The target was a helix-turn-helix domain-containing protein from Bacilli, possibly a single domain of it. The site combined a helical surface with two strands and neighbouring loops, including an acidic turn between the strands.

Target sequence: MYLTIDQTAEYLNLPVHEIQRLIRENQIRIVTVDDEILIYQEQFNLFLKEMEKKKRERDEFLSTPIPEDPDIKDED

Starting antibody Fv: VH: QVQLVQSGAEVKKPGSSVKVSCKASGGTFSKLLISWVRQAPGQGLEYLGYISIKDDLANYNEKFKGRVTITADKSTSTAYMELSSLRSEDTAVYYCARFSDPIKPGTNFKSVWGQGTMVTVSS VL: DVVMTQSPLSLPVTLGQPASISCRSSQSLLDEEGDNFLNWFQQRPGQSPRRLIYKASNRESGVPDRFSGSGSGTDFTLKISRVEAEDVGVYYCMQSLELPPTFGQGTKLEIK

Computed backbone of the complex, before any changes:
Amino acid sequence: MYLTIDQTAEYLNLPVHEIQRLIRENQIRIVTVDDEILIYQEQFNLFLKEMEKKKRERDEFLSTPIPEDPDIKDED
Amino acid sequence: QVQLVQSGAEVKKPGSSVKVSCKASGGTFSKLLISWVRQAPGQGLEYLGYISIKDDLANYNEKFKGRVTITADKSTSTAYMELSSLRSEDTAVYYCARFSDPIKPGTNFKSVWGQGTMVTVSS
Amino acid sequence: DVVMTQSPLSLPVTLGQPASISCRSSQSLLDEEGDNFLNWFQQRPGQSPRRLIYKASNRESGVPDRFSGSGSGTDFTLKISRVEAEDVGVYYCMQSLELPPTFGQGTKLEIK
Repeated sequence: MYLTIDQTAEYLNLPVHEIQRLIRENQIRIVTVDDEILIYQEQFNLFLKEMEKKKRERDEFLSTPIPEDPDIKDED
Repeated sequence: QVQLVQSGAEVKKPGSSVKVSCKASGGTFSKLLISWVRQAPGQGLEYLGYISIKDDLANYNEKFKGRVTITADKSTSTAYMELSSLRSEDTAVYYCARFSDPIKPGTNFKSVWGQGTMVTVSS
Repeated sequence: DVVMTQSPLSLPVTLGQPASISCRSSQSLLDEEGDNFLNWFQQRPGQSPRRLIYKASNRESGVPDRFSGSGSGTDFTLKISRVEAEDVGVYYCMQSLELPPTFGQGTKLEIK
């Protein structure tokens, strides 16, 4: 599915200027159709999976109980 | 129908810059995507970059990175291509063109090329 | 960059005979939607290029029906069913799937 620049920004939850930067730096594939820049949505699948993984890992870390013994040991 | 008219021929010295204009008419300039292509004498076509007027976004062939700048002026419906640090091998005809792919067969989208601007770089 | 290779580079043809030009890309031009982002341009002597074919097989408005394009993926062909005198010029394929768009070397069509 092809998205416009604005739609891509919304899809990735990124500012529009970040999508434009990725295009200027040739970091993402685009096509030009009817004077429009269009971006194939599926190229972001791996990126989104990695973001979900990192979010899950952060949430698990934050939910881990902190040990009740505040100073386990002062090691010199 | 969109028409593209370019500025006249230029003769430049090595190390200088050239700025070629491309005036659009017959369409809505703010919605155009304008590409730039060059052709050295007796040689094939080489893509330089484009500007999406709607998105105010230019993109360049990495071969020319740092030397080419593509801009647009909506008030005059004119796109510009500037090439700096000119060398003799930059001698070419420079075209502006509109040739993005139509979304589907039977659309009214039609490609358009400017008449070309000869840029000669010689000492 | 995607490398576009045309053959032949020189194509002498007798008037009224068919002509065929091959274009091969170093990687597939087929997108995920099933479109091939391959264009054919014609440049007559002393003129700006004009597009004949877009997305491998679609004739642009105003292009005579003796021109046709075919192929998919990495191999593409432009055919002229009956060559006319005004068909003299250089023909270029161009891929528009990957940035930067890249052109083949050109095929010079001549009347022999």

All structures and outcomes here were predicted, and none came from a measurement. Numbering is sequential along each chain. Binder residues carry VH or VL, and residues without a chain label belong to the target.

At the start, CDR-H3 lay along Thr32 to Asp35, with VH Arg98 forming a salt bridge to Asp35. CDR-H2 covered Ile37 and the helical residues Ile5, Gln20, Ile23 and Arg24, while VL reached Tyr2, Tyr40 and Arg29 to Val31.

Round 1 made the replacement VH I103R in CDR-H3, and what it produced was much tighter predicted binding. Like the isoleucine, the arginine rested on Val33 and hydrogen-bonded through its backbone to Asp34, though it no longer packed against that aspartate. VH Ser100 gained a hydrogen bond to Asp35 and VL Phe37 reached Val33, while VL Glu33 lost its bond to Met1. A positive charge probably suited the acidic turn, even without a salt bridge. This became the running best.

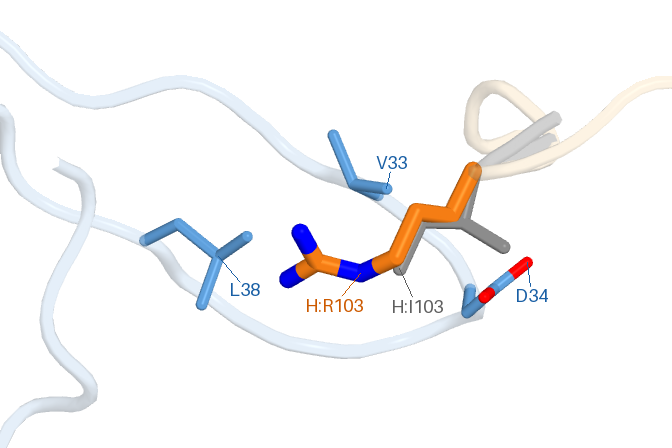
VH I103R is shown with the old side chain gray, the new one orange, and target Val33, Asp34 and Leu38 blue. These views use one predicted model apiece and draw its polar contacts as dashes; the text goes by what most predictions agree on, which may be fewer bonds.

As a result of VH L57D and VH D101G in round 2, predicted affinity fell sharply. The CDR-H2 leucine had nestled against Gln20, Ile23, Arg24 and Ile37, and the CDR-H3 aspartate had made main-chain hydrogen bonds with Thr32 and Asp34. The variant could not be placed reliably. Burying a charge or loosening the loop with glycine could each have been responsible.

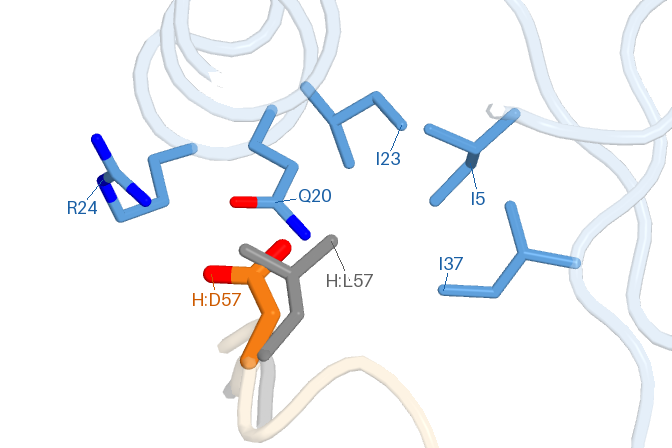
VH L57D is laid onto the earlier pose beside target Gln20, Ile23, Arg24 and Ile37.

Round 3 put VH S52P and VH D55P into CDR-H2, and the computed consequence was greatly weakened binding. The serine had touched Ile37, and the aspartate had met Ile5 while its backbone bonded to Gln20. No dependable complex emerged. Proline restricts the backbone and lacks an amide hydrogen, so the pair may have distorted the loop.

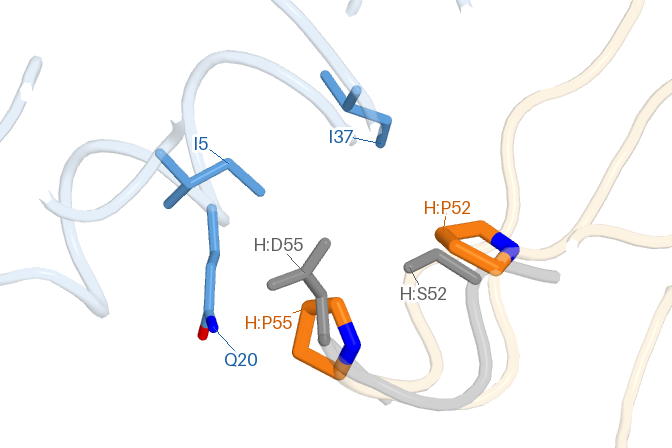
VH S52P and VH D55P appear with target Ile5, Gln20 and Ile37.

Swapping in VH L33W and VH L57K in round 4 left the Fv a far weaker predicted binder. VH Leu33, in CDR-H1, had fitted against Thr32 and Asp35, and VH Leu57 against the helical surface. The new arrangement was too uncertain to read, but tryptophan may have been too bulky, or lysine unwelcome beside Arg24.

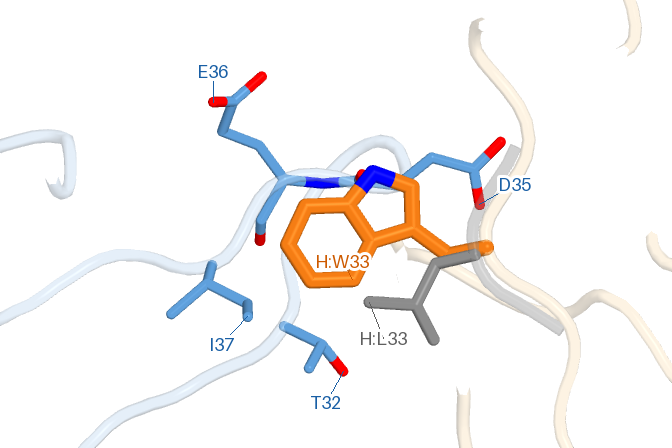
VH L33W is overlaid on the earlier pose near target Thr32, Asp35, Glu36 and Ile37.

Following VH P102E in round 5, modelled affinity decreased relative to the running best. Both proline and glutamate only grazed Val33 and Asp34. However, VH Ser100 lost its bond to the Asp35 side chain and VH Asp101 its main-chain bond to Asp34, although VH Tyr50 picked up Ile30. The proline probably helped hold its CDR-H3 neighbours in position.

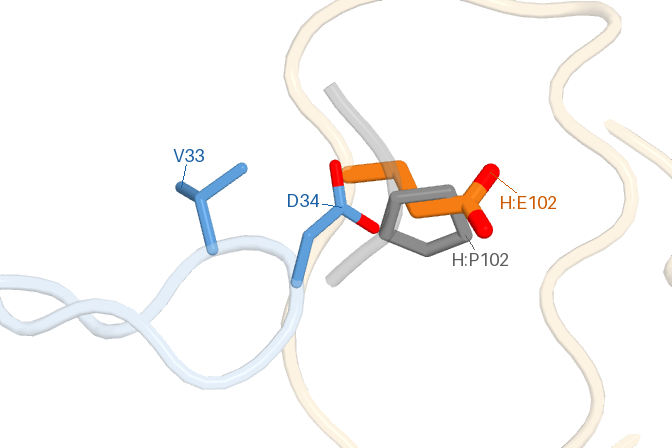
VH P102E is shown beside target Val33 and Asp34.

Swapped into the running best in round 6, VH L57Y and VH N59L severely impaired predicted binding. The original leucine had packed against the helix, where the asparagine, also in CDR-H2, bonded to the Ile23 backbone and nearby Asn26. There was no trustworthy pose to inspect, but a leucine side chain cannot make those bonds, and tyrosine may have crowded the helix.

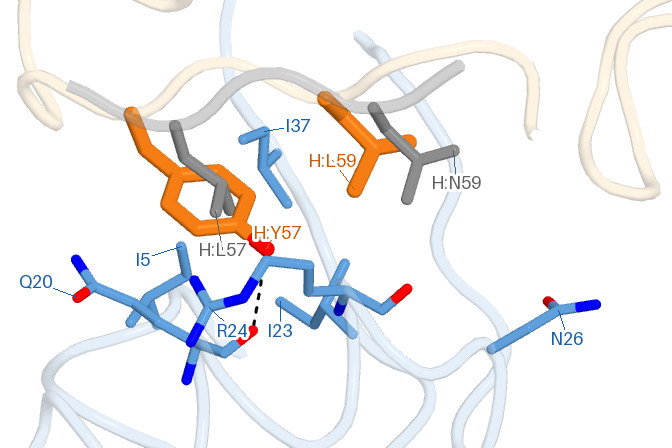
VH L57Y and VH N59L appear with target Gln20, Ile23, Arg24 and Asn26.

Round 7 paired VH R98V with VH S100R in CDR-H3, which produced much weaker computed binding. Both original residues had held Asp35, the arginine by a salt bridge and the serine by hydrogen bonds. The variant's position on the target was unresolved. Moving the positive charge along the loop apparently could not substitute for that arrangement.

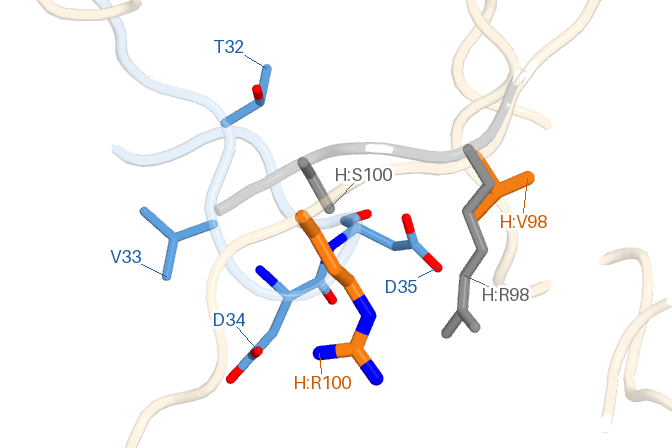
VH R98V and VH S100R are laid onto the earlier pose along target Thr32 to Asp35.

With VH L32I and VH R103Q in round 8, predicted affinity decreased. The CDR-H1 residue merely brushed Asp35 in either form, and glutamine kept the arginine's contacts with Val33 and Asp34. VL Phe37 slipped off Val33 and VH Leu57 off Ile37, while VH Lys54 gained packing against Glu36. Losing the charge near the acidic turn was a plausible cause, though the replacements were not tested separately.

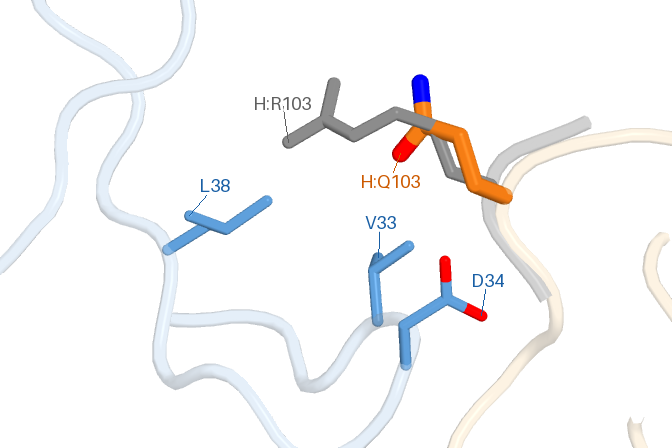
VH R103Q is shown with target Val33, Asp34 and Leu38.

Round 9 combined VH L33Y and VH N59L, and the predicted consequence was greatly weakened binding. Tyrosine still lay against Thr32 and Asp35, but without the backbone bond to Asp35. The new leucine traded hydrogen bonds to Ile23 and Asn26 for packing against Ile23 and Arg24. CDR-H3 also loosened, with VH Asp101 losing its bond to Thr32. Nonpolar contact seemed a poor exchange for these hydrogen bonds.

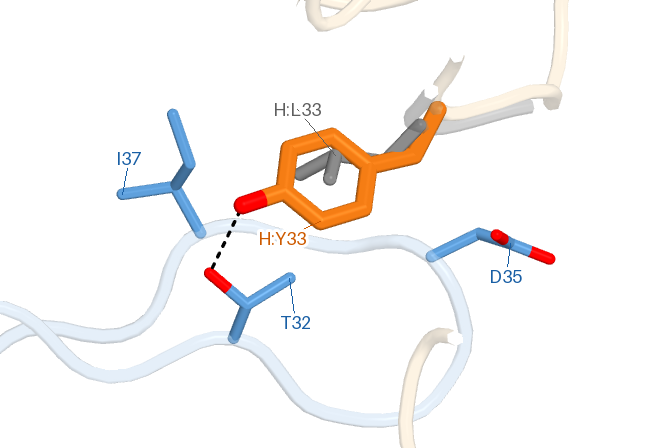
VH L33Y appears beside target Thr32, Asp35 and Ile37.

Introducing VH S100T and VL P101Y in round 10 left an Fv expected to bind about equally well. Threonine preserved the serine's hydrogen bonds and added packing against Asp35. In CDR-L3, tyrosine bonded to Thr32 where proline had made no lasting contact, but VL Glu98 lost its salt bridge to Arg29. Gains and losses may have cancelled, and the pair was set aside.

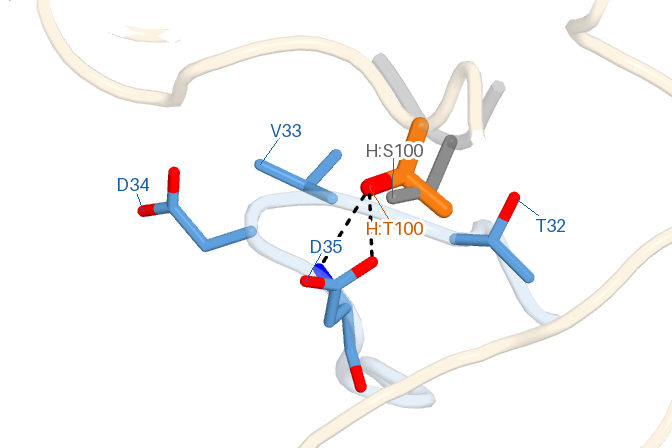
VH S100T is shown along target Thr32 to Asp35.

After VH S100T and VL E33K in round 11, computed affinity was lower than that of the running best. Threonine again bonded to Asp35 but lost Val33, and the CDR-L1 lysine leaned on Tyr2 as glutamate had. VH Arg103 gained a salt bridge to Asp34, yet VH Phe109 came away from Asp34 and Asp35, and VH Leu57 from Ile37. The lost packing may have outweighed the new ion pair.

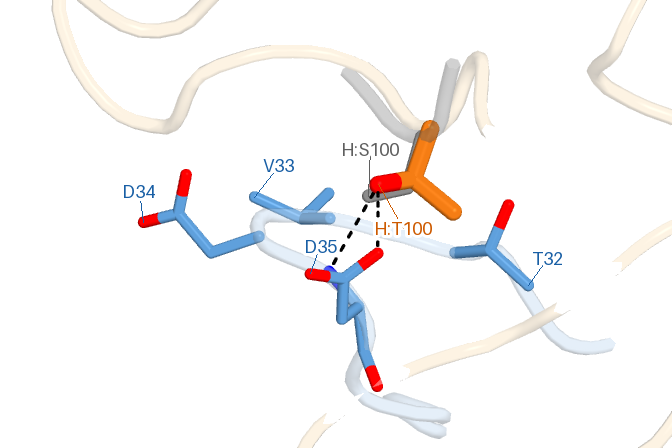
VH S100T appears with target Thr32, Val33, Asp34 and Asp35.

Placed in the running best in round 12, VH P102W impaired modelled binding. Despite its size, tryptophan engaged Val33 and Asp34 as little as proline had, and Asp35 lost its side-chain bond to VH Ser100 and its packing with VH Phe109. Such similar results from glutamate and tryptophan pointed to a role for proline in shaping the loop.

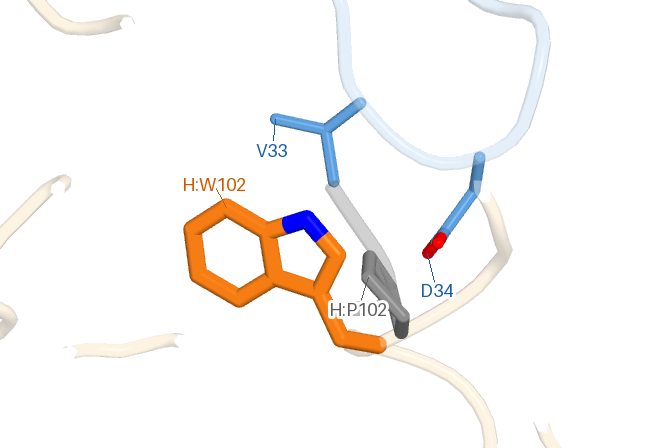
VH P102W is shown next to target Val33 and Asp34.

What VH S100R produced on its own, in round 13, was far weaker predicted binding. Arginine formed a salt bridge with Asp34 but gave up the serine's bonds to Asp35 and its fit against Thr32 and Val33. The main-chain bond from VH Asp101 to Thr32 went too. This position seemed too confined for a long side chain, however complementary its charge.

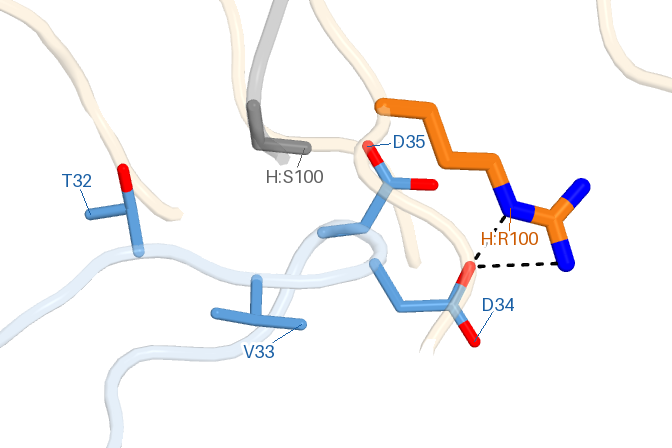
VH S100R appears along target Thr32 to Asp35.

As a result of VH D101I and VL E32P in round 14, predicted affinity increased. Isoleucine kept the main-chain bonds to Thr32 and Asp34. The CDR-L1 proline stayed against Tyr40 but lacked the glutamate's salt bridge to Arg29, and VH Leu57 lost Ile37. These contacts did not explain the gain, though shedding negative charge against an acidic target may have helped. Both replacements entered the running best.

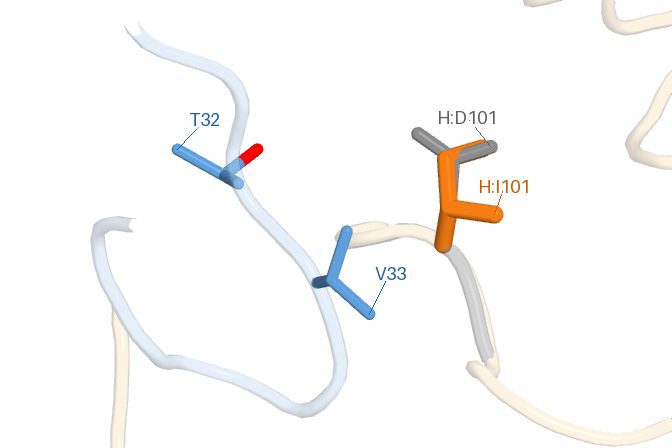
VH D101I is shown with target Thr32 and Val33.

Round 15 tested VH S100T alone, and the computed consequence was essentially preserved binding. Threonine retained all the serine's contacts and added packing against Asp35. Either small hydroxyl side chain appeared to serve, and the running best kept serine.

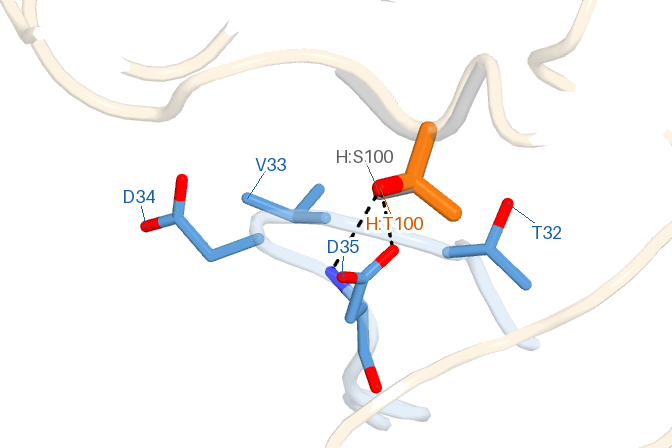
VH S100T is drawn beside target Thr32 to Asp35.

Swapping in VH L33R in round 16 made the Fv a much weaker binder in the prediction. Arginine kept the leucine's packing partners and added a hydrogen bond to Thr32. Around it, VH Ser100 shifted from Thr32 and Val33 onto Asp35, VH Arg98 lost its packing against Asp35, and VH Arg103 met Leu38. The longer side chain probably disturbed the seating of CDR-H3.

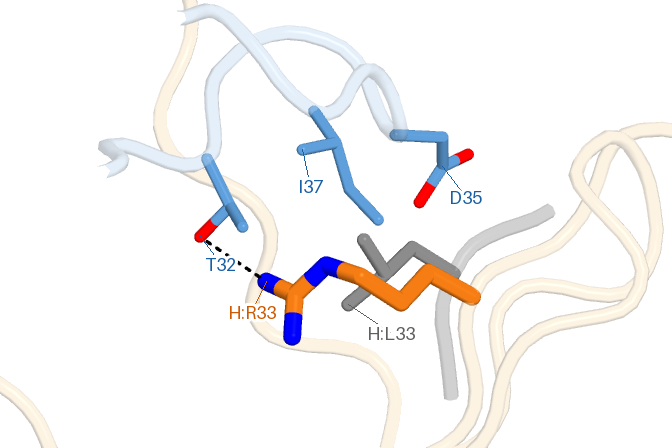
VH L33R appears with target Thr32, Asp35 and Ile37.

Following VH S52Y and VL P101Y in round 17, modelled affinity rose above that of the running best. Where serine had touched only Ile37, VH Tyr52 spread across Ile5, Glu36 and Ile37 and hydrogen-bonded to Glu36. VH Asp55 left Ile5 and bonded to Gln20 through its side chain instead of its backbone. VL Tyr101 again added a bond to Thr32. The broader contact plausibly explained the gain, although neither tyrosine was tested alone. Both were kept.

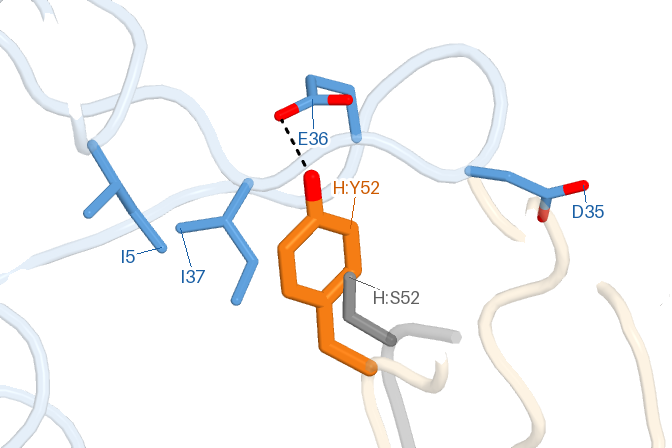
VH S52Y is shown with target Ile5, Asp35, Glu36 and Ile37.

The best design overall carried VH S52Y, D101I and I103R with VL E32P and P101Y. It was predicted to bind far better than the start, through a confidently modelled interface.

Final Fv: VH: QVQLVQSGAEVKKPGSSVKVSCKASGGTFSKLLISWVRQAPGQGLEYLGYIYIKDDLANYNEKFKGRVTITADKSTSTAYMELSSLRSEDTAVYYCARFSIPRKPGTNFKSVWGQGTMVTVSS VL: DVVMTQSPLSLPVTLGQPASISCRSSQSLLDPEGDNFLNWFQQRPGQSPRRLIYKASNRESGVPDRFSGSGSGTDFTLKISRVEAEDVGVYYCMQSLELPYTFGQGTKLEIK

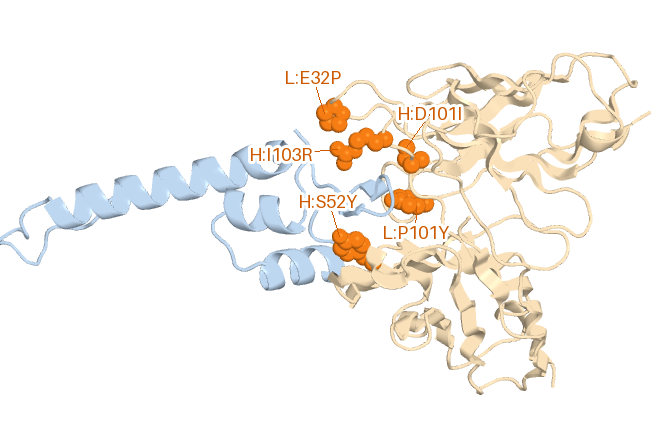
The whole final complex is shown with the target pale blue, the binder pale orange, and side chains that differ from the start as orange spheres.

Taken together, the predictions favored a binder seated closely on Thr32 to Asp35. That meant arginine at VH 98 for Asp35, serine or threonine at VH 100, main-chain pairing at VH 101, proline at VH 102, and leucine at VH 33 and phenylalanine at VH 109 packed alongside. Arginine at VH 103 gave the only gain traceable to a single replacement. On the helical side, the favored designs kept a compact hydrophobic leucine at VH 57 and a hydrogen-bonding asparagine at VH 59, though these were only changed in combinations. Tyrosines at VH 52 and VL 101 were favored as a pair, as were VH Ile101 and VL Pro32.

The predictions disfavored large side chains at VH 33 or VH 100, loss of VH Pro102, and the paired prolines in CDR-H2. A new salt bridge or hydrogen bond did not appear to pay when it disrupted the existing fit around the acidic turn.